Design review of a minibinder against a bacterial four-helix bundle protein

Target, a bacterial four-helix bundle protein: MFKFENLKVYQKALVFADIVYRITNSWPKQEIYGLTNQFRRAAISIALNIAEGSSRTNKDFSHFLSLARGSCFECVAILMIAKNQKLITNNQYLDIYGKCLEMSKMLSSLRTKINGN

Starting binder, 75 residues: QKNTRKIQFYFTFLILLLARFFFLFLDDDIDDGGDDDDEDKRAEEMFARYERAVDFLLRFFQRIFRRFERERRRR

Predicted complex (target, then binder):
Amino acid sequence: MFKFENLKVYQKALVFADIVYRITNSWPKQEIYGLTNQFRRAAISIALNIAEGSSRTNKDFSHFLSLARGSCFECVAILMIAKNQKLITNNQYLDIYGKCLEMSKMLSSLRTKINGN
Amino acid sequence: QKNTRKIQFYFTFLILLLARFFFLFLDDDIDDGGDDDDEDKRAEEMFARYERAVDFLLRFFQRIFRRFERERRRR
Repeated sequence: MFKFENLKVYQKALVFADIVYRITNSWPKQEIYGLTNQFRRAAISIALNIAEGSSRTNKDFSHFLSLARGSCFECVAILMIAKNQKLITNNQYLDIYGKCLEMSKMLSSLRTKINGN
Repeated sequence: QKNTRKIQFYFTFLILLLARFFFLFLDDDIDDGGDDDDEDKRAEEMFARYERAVDFLLRFFQRIFRRFERERRRR
């Protein structure tokens, strides 16, 4: 079992990517093609950066955790664009925004932990 | 309309690119300033600053897009 599989933030990132896939599955493909792909890519990147960083030195892991946080922020930017284009409801916006914020907090805490060890 | 969708795609790309640079600025600026006991509040603050910046970019490009649409209708 890889050590990153036990990280709570990694498990949440996988669930989040599934949520993003399900939400974007109903989006029009012709009018917003780039946005769907960008959202799914950004969501998956959170988990991928955590996993890749976990195999490296703590300094490198800290860098990959920062990249994972960046992907959380990118998801929010995409979410804001989607809301303006009426692709999501306000309730979906608040729910997904909260998940991005929670993961960002967890990534910051993990980064502090590995730097303190 | 093909031209309208191409312009919207272009603006979306620019917004996301600029937002990425702004995140890099925030991440670099905030990571060194830390008192460790309020890290959750700093994450919330960084998220709020980022959201405000993206909202500004969205409004800015929407204003440009609306002006572009008016010019097209007058032709």

The site is a mostly helical surface with a hydrophobic middle formed by target F73, V76, A77, I78, M80 and I81. Target Y93, Y97 and L101 lie alongside, and basic R69, K105 and R111 gather at one end. The binder covers it with two helices, the first presenting L16 and F23 and the second F47, Y50, E51, V54 and L58. All structures and binding effects here are computed estimates that await experimental confirmation. Each variant is compared with its parent, the best design so far, and all mutations are in the binder.

The first variant is I15L/A48V/Y50L/V54I. In the parent, Y50 lies against target F73 and A77 and hydrogen-bonds to the F73 backbone, V54 meets target A77 and M80, and I15 and A48 only graze the site. This variant is predicted to be a far worse binder than the parent. It cannot be placed reliably on the target. Loss of the tyrosine's hydrogen bond may contribute, but the four mutations are not separated.

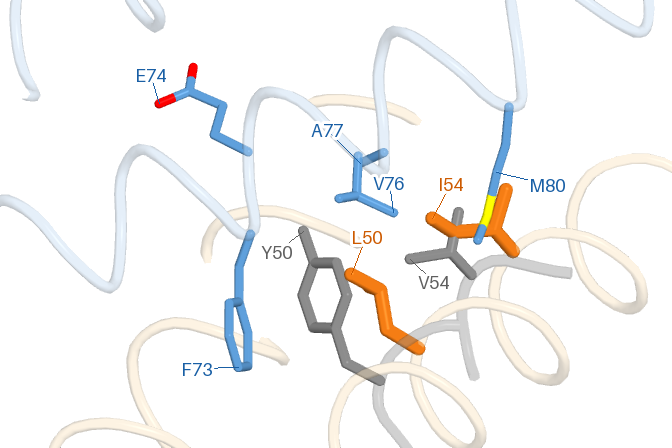
Y50L and V54I near target F73, A77 and M80, with old side chains gray, new ones orange and target residues blue. These views use one predicted model apiece and draw its polar contacts as dashes; only those that persist from model to model count as bonds in the text.

In E39K/M46R/F47L/D55M, F47 starts in a pocket of target F73, V76, Y97, C100, L101 and S104. M46 rests on target R69 and F73, E39 hydrogen-bonds to target T112, and D55 brushes target M80. By the model's reckoning, the variant binds about as strongly as the parent, which is kept. L47 no longer reaches target C100 or S104, and R46 puts a like charge near target R69. Possible compensation comes from M55 settling on target M80 and a backbone hydrogen bond between binder D28 and target R111.

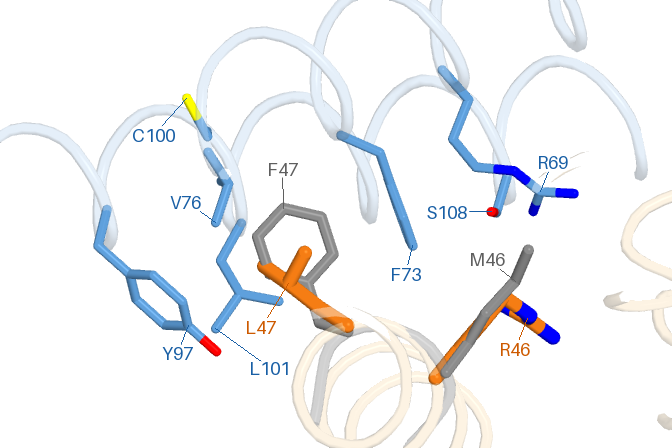
F47L and M46R near target R69, F73, Y97 and L101.

R5Q/L16V/R20Q/F47I alters the same pocket residue along with L16, which sits on target A77, I78 and I81, and two arginines that skim target Q30 and E74. The variant is expected to lose much of the parent's affinity. No dependable binding arrangement emerges. Shrinking two hydrophobic contacts to beta-branched side chains plausibly leaves gaps, although the arginine mutations may also matter.

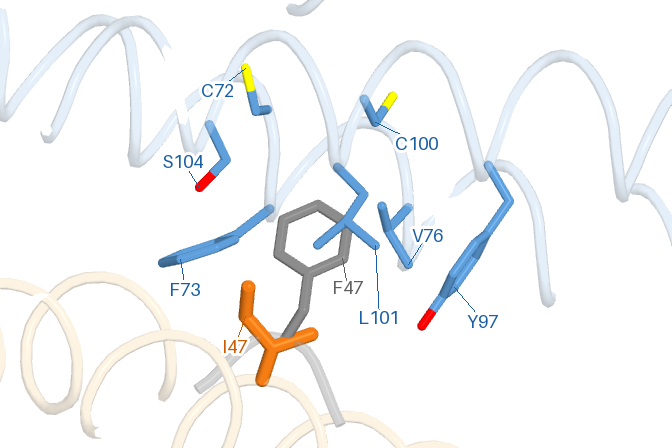
F47I among target F73, V76, Y97, C100 and L101.

L58I changes a helix 2 leucine that contacts target M80 and I81. In this model, it appears to leave the binder better at binding the target. I58 keeps those contacts and adds target N84, while binder I15 closes onto target I81 and binder D27 loses its salt bridge to target R111. The isomer's shape probably fits this end of the hydrophobic patch better. L58I is carried forward.

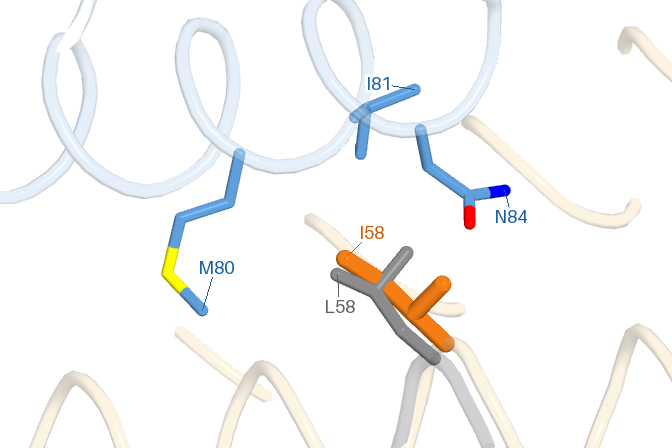
L58I beside target M80, I81 and N84.

E51D shortens a glutamate that lies along target M80 and Y97 and hydrogen-bonds to target Y93 and Y97. Predicted recognition of the target is far poorer than in the parent, and the binder finds no convincing placement. Since the charge is unchanged, the likely problem is reach, perhaps compounded by aspartate's lower helix propensity.

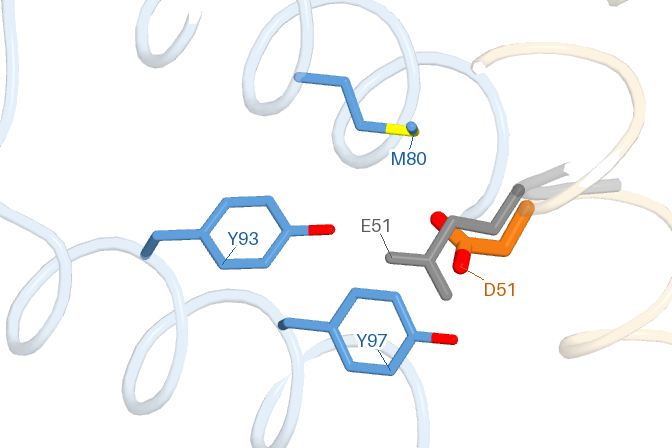
E51D near target M80, Y93 and Y97.

T12I replaces a helix 1 threonine in light contact with target L35, I81 and Q85. The variant is computed to be about as good a binder as the parent. I12 leans on target Y33 and I81, and binder D27 regains its salt bridge to target R111. These additions bring no clear benefit, and T12 stays.

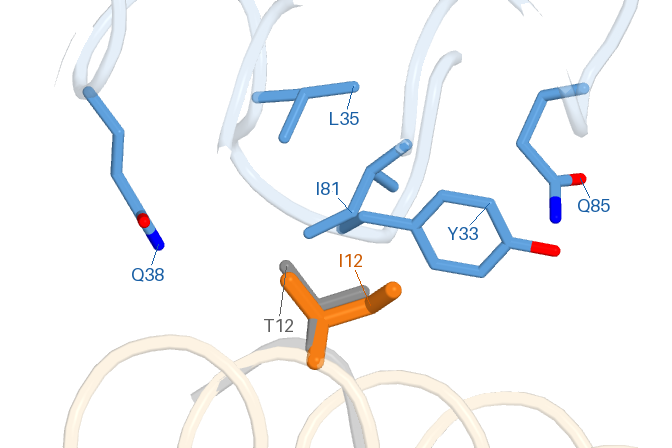
T12I near target Y33, L35, I81 and Q85.

I15Y/F23M/A48G/Y50Q changes I15, now against target I81, and F23, which covers target G70 and F73. It also replaces A48, near target Y97, and Y50, bonded to the target F73 backbone. The model rates this a far weaker binder than the parent and gives it no trustworthy pose. Removing two aromatic rings around target F73 could be responsible, as could a glycine within helix 2.

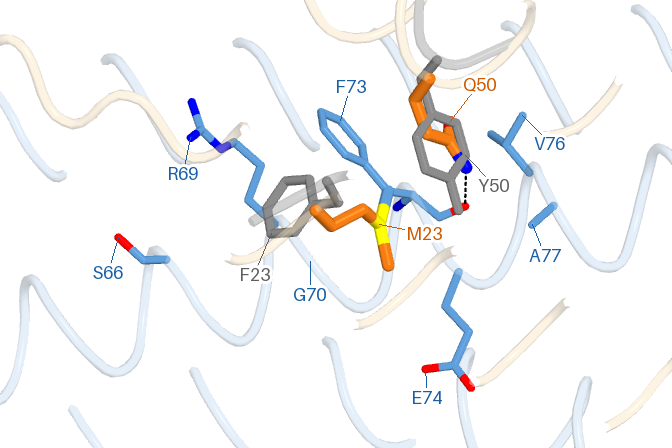
Y50Q and F23M near target G70, F73 and A77.

In I30F/D31R/E39V/A43E, loop residues I30 and D31 have no lasting target contact in the parent. On helix 2, E39 touches target S108 and hydrogen-bonds to T112, while A43 scarcely reaches target L101 and K105. The variant is predicted to gain affinity. E43 fills the space among target R69, L101, S104 and K105, forming a salt bridge with R69 and hydrogen bonds to S104 and S108. V39 retains only target S108, and the loop residues remain unengaged. E43 offers the most obvious explanation, though it is not tested alone. All four mutations enter the parent.

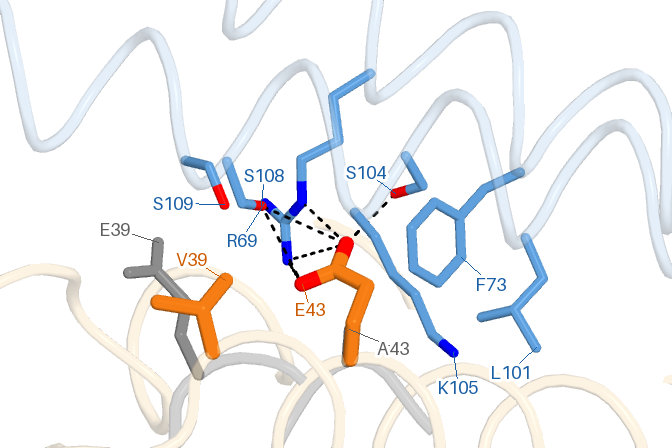
A43E and E39V near target R69, S104, K105 and S108.

F9I/I15R/D27Y/E51Y replaces F9 on target Y33, I15 on target I81, D27 in its salt bridge to target R69, and E51, which hydrogen-bonds to target Y93. In the model, these mutations leave the binder far worse at binding. The pose shifts: I9 and Y27 disengage, R15 meets target Q38, and Y51 keeps only target M80. Binder T12 and L16 also lose hydrophobic contacts, suggesting a disturbance that spreads beyond the mutated positions.

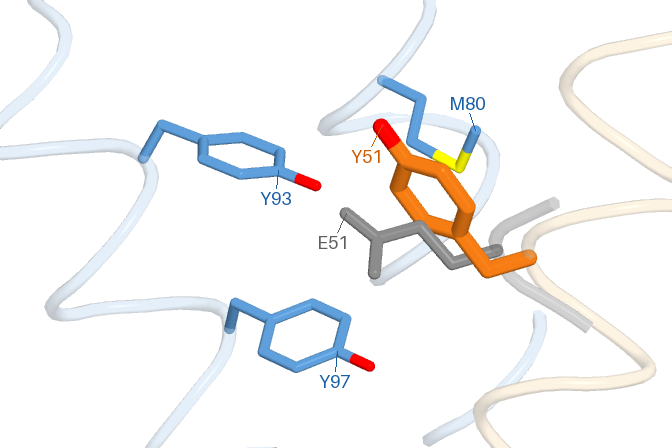
E51Y near target M80, Y93 and Y97.

Y50L alone replaces the tyrosine that spans target F73, V76 and A77 and bonds to the F73 backbone. Modelled recognition is much poorer than in the parent. L50 still touches target F73 and V76 but loses A77 and the hydrogen bond. Hydrophobicity alone seems insufficient here, with the ring's reach, its hydroxyl or both probably needed.

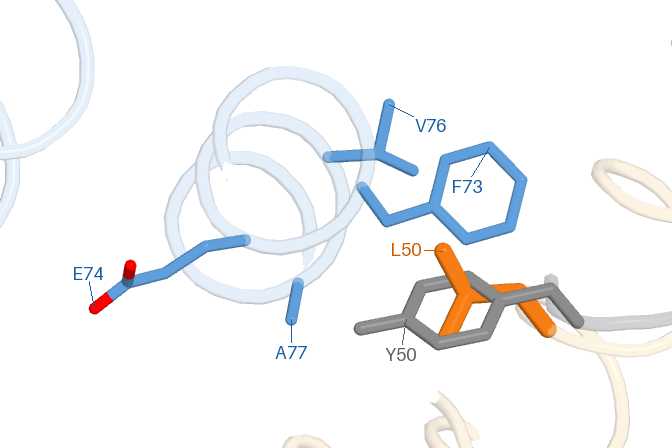
Y50L beside target F73, V76 and A77.

I15S/E44R/M46Q/F47Y changes I15 on target I81, E44 in its salt bridge to target K105, M46 on target R69 and F73, and F47 in its pocket. The variant is predicted to be a worse binder than the parent. Y47 keeps the pocket contacts and adds hydrogen bonds to target S104 and the C100 backbone. However, S15 and Q46 nearly lose touch with the target, and R44 faces the like charge of target K105. Those costs may outweigh any gain from Y47, whose own effect is unresolved.

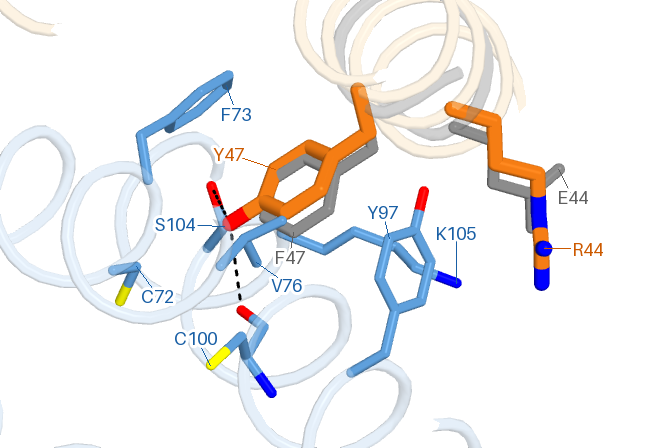
F47Y and E44R near target F73, C100, S104 and K105.

T12I is tried again in the current parent, where T12 already rests on target I81. By the model's reckoning, binding is about as strong as before. I12 simply makes the same contact, which suggests that either beta-branched residue serves. The parent keeps threonine.

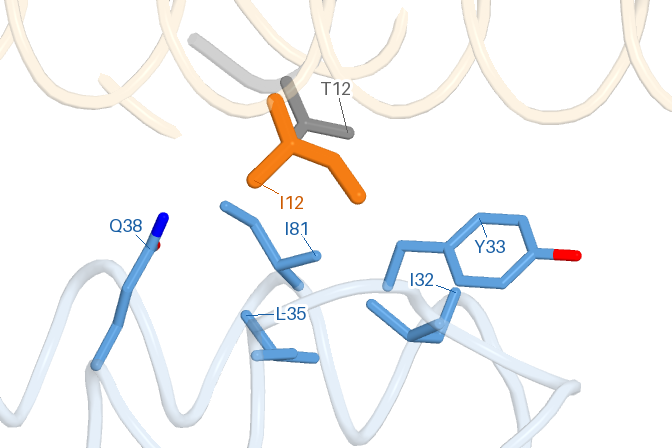
T12I near target Y33, L35 and I81.

In L16I/A19L/D32Y/D40F, L16 starts on target A77, I78 and I81, with A19 just reaching target A77. Loop residue D32 has no stable partner, and D40 lies against target K105. The variant is expected to lose a great deal of affinity. I16 touches target E74 and I78, giving up A77 and I81, while the other positions gain nothing. Poorer fit at 16 is a plausible cause, as is removing acidic residues near the basic end of the site.

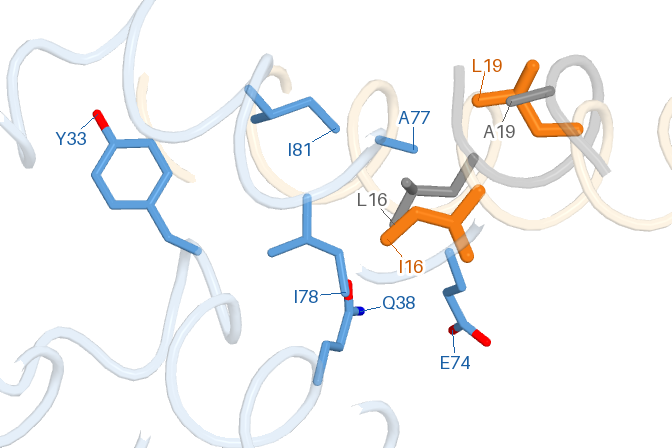
L16I and A19L near target E74, A77, I78 and I81.

V39H/E43W/M46Y/D55L replaces E43, with its polar links to target R69, S104 and S108, as well as V39 on target S108, M46 on target R69 and F73, and D55 near target M80. In this model, the binder appears much worse at binding. W43 occupies a similar space without the salt bridge or hydrogen bonds, and H39, Y46 and L55 make only glancing contact. Bulk seems a poor substitute for the polar network, though the losses at 39 and 46 may share the blame.

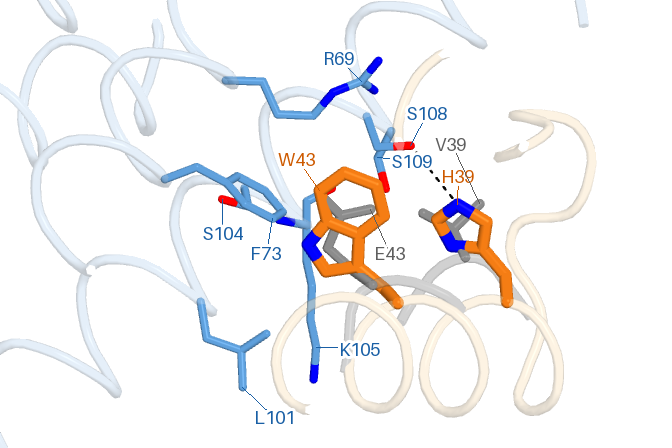
E43W and V39H near target R69, F73, S104 and S108.

F61M changes a helix 2 residue that makes no consistent contact with the target. Computed recognition is about equal to that of the parent, which is retained. M61 is likewise unengaged, so the position probably lies outside the working interface.

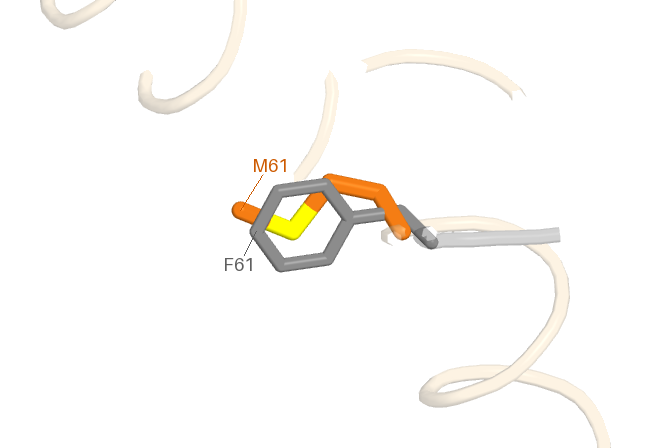
F61M, with no target residue close enough to be drawn.

E43Y/M46I/D55K/Q62Y revisits E43 and M46 beside target R69 and D55 near target M80, and replaces Q62, which hydrogen-bonds to target N84. This is predicted to be a far worse binder than the parent. Y43 hydrogen-bonds to target R69 and S108 but cannot form a salt bridge, I46 keeps only target F73, and Y62 bonds to target Q85 instead. The result is consistent with a need for negative charge at 43, without isolating it.

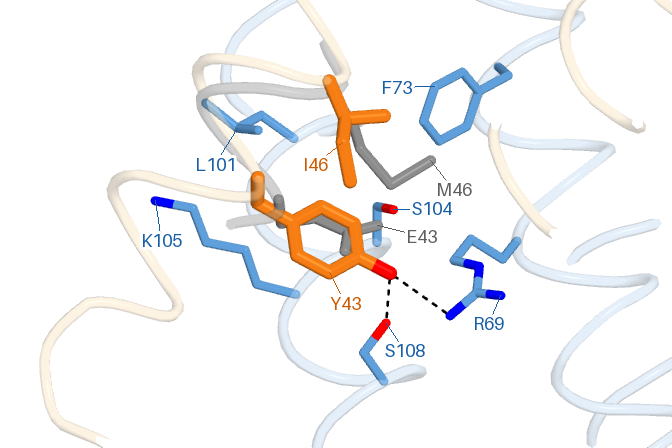
E43Y and M46I near target R69, F73, S104 and S108.

A48E puts an acid where alanine grazes target Y97. The model rates the variant about as strong a binder as the parent, and it is not adopted. E48 also only grazes that tyrosine, suggesting a peripheral position. Elsewhere, binder R31 comes near the like charge of target R111 without evident cost.

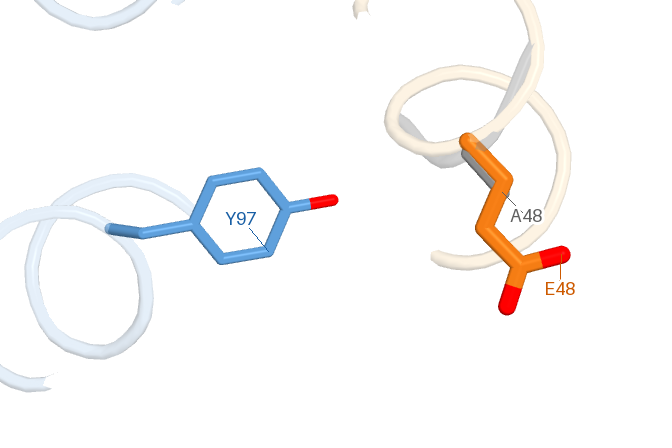
A48E beside target Y97.

F9Y/L16G/E43I/D55L changes F9 on target Y33, L16 on target A77, I78 and I81, E43 in its network around target R69, and D55 near target M80. The variant is expected to lose affinity heavily. G16 vacates the hydrophobic patch, I43 keeps some packing but no polar bonds, and binder M46 parts from target R69. Gains that include a hydrogen bond from Y9 to the target Q30 backbone and L55 resting on target M80 apparently cannot make up for this.

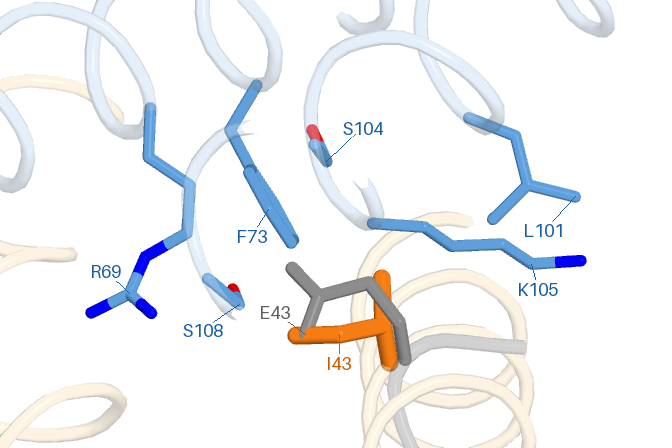
E43I near target R69, S104, K105 and S108.

The best design overall carries I30F/D31R/E39V/A43E/L58I. It is predicted to bind far better than the starting binder, and its interface is modelled with confidence.

Final sequence: QKNTRKIQFYFTFLILLLARFFFLFLDDDFRDGGDDDDVDKREEEMFARYERAVDFLIRFFQRIFRRFERERRRR

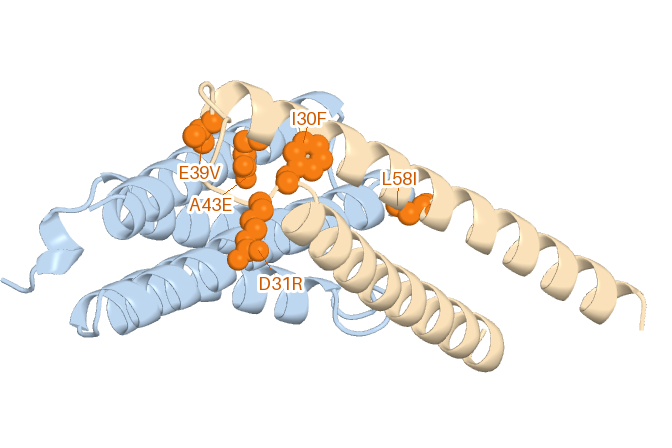
The whole final complex, with the target pale blue, the binder pale orange and the side chains that differ from the start as orange spheres.

The predictions favor closely fitted hydrophobic side chains across the target surface from F73 to I81, with polar groups long enough to reach specific partners. Single mutations give the firmest guidance: tyrosine over leucine at binder position 50, bonded to the target F73 backbone; glutamate over aspartate at 51, reaching target Y93; and isoleucine over leucine at 58, against target M80, I81 and N84.

Combined mutations suggest, less firmly, glutamate at binder position 43 to engage target R69, S104 and S108, an acid at 44 opposite target K105, and leucine at 16 over target A77, I78 and I81. They also support keeping binder F23 and a sizeable hydrophobic residue at 47, where phenylalanine fills the pocket and leucine is tolerated in one combination. Binder positions 12, 48 and 61 accept the single mutations tried without clear gain. The predictions argue against shortening binder Y50 or E51, trimming or reshaping L16, and exchanging the acids at 43 and 44 for neutral or basic side chains, even when new contacts appear elsewhere.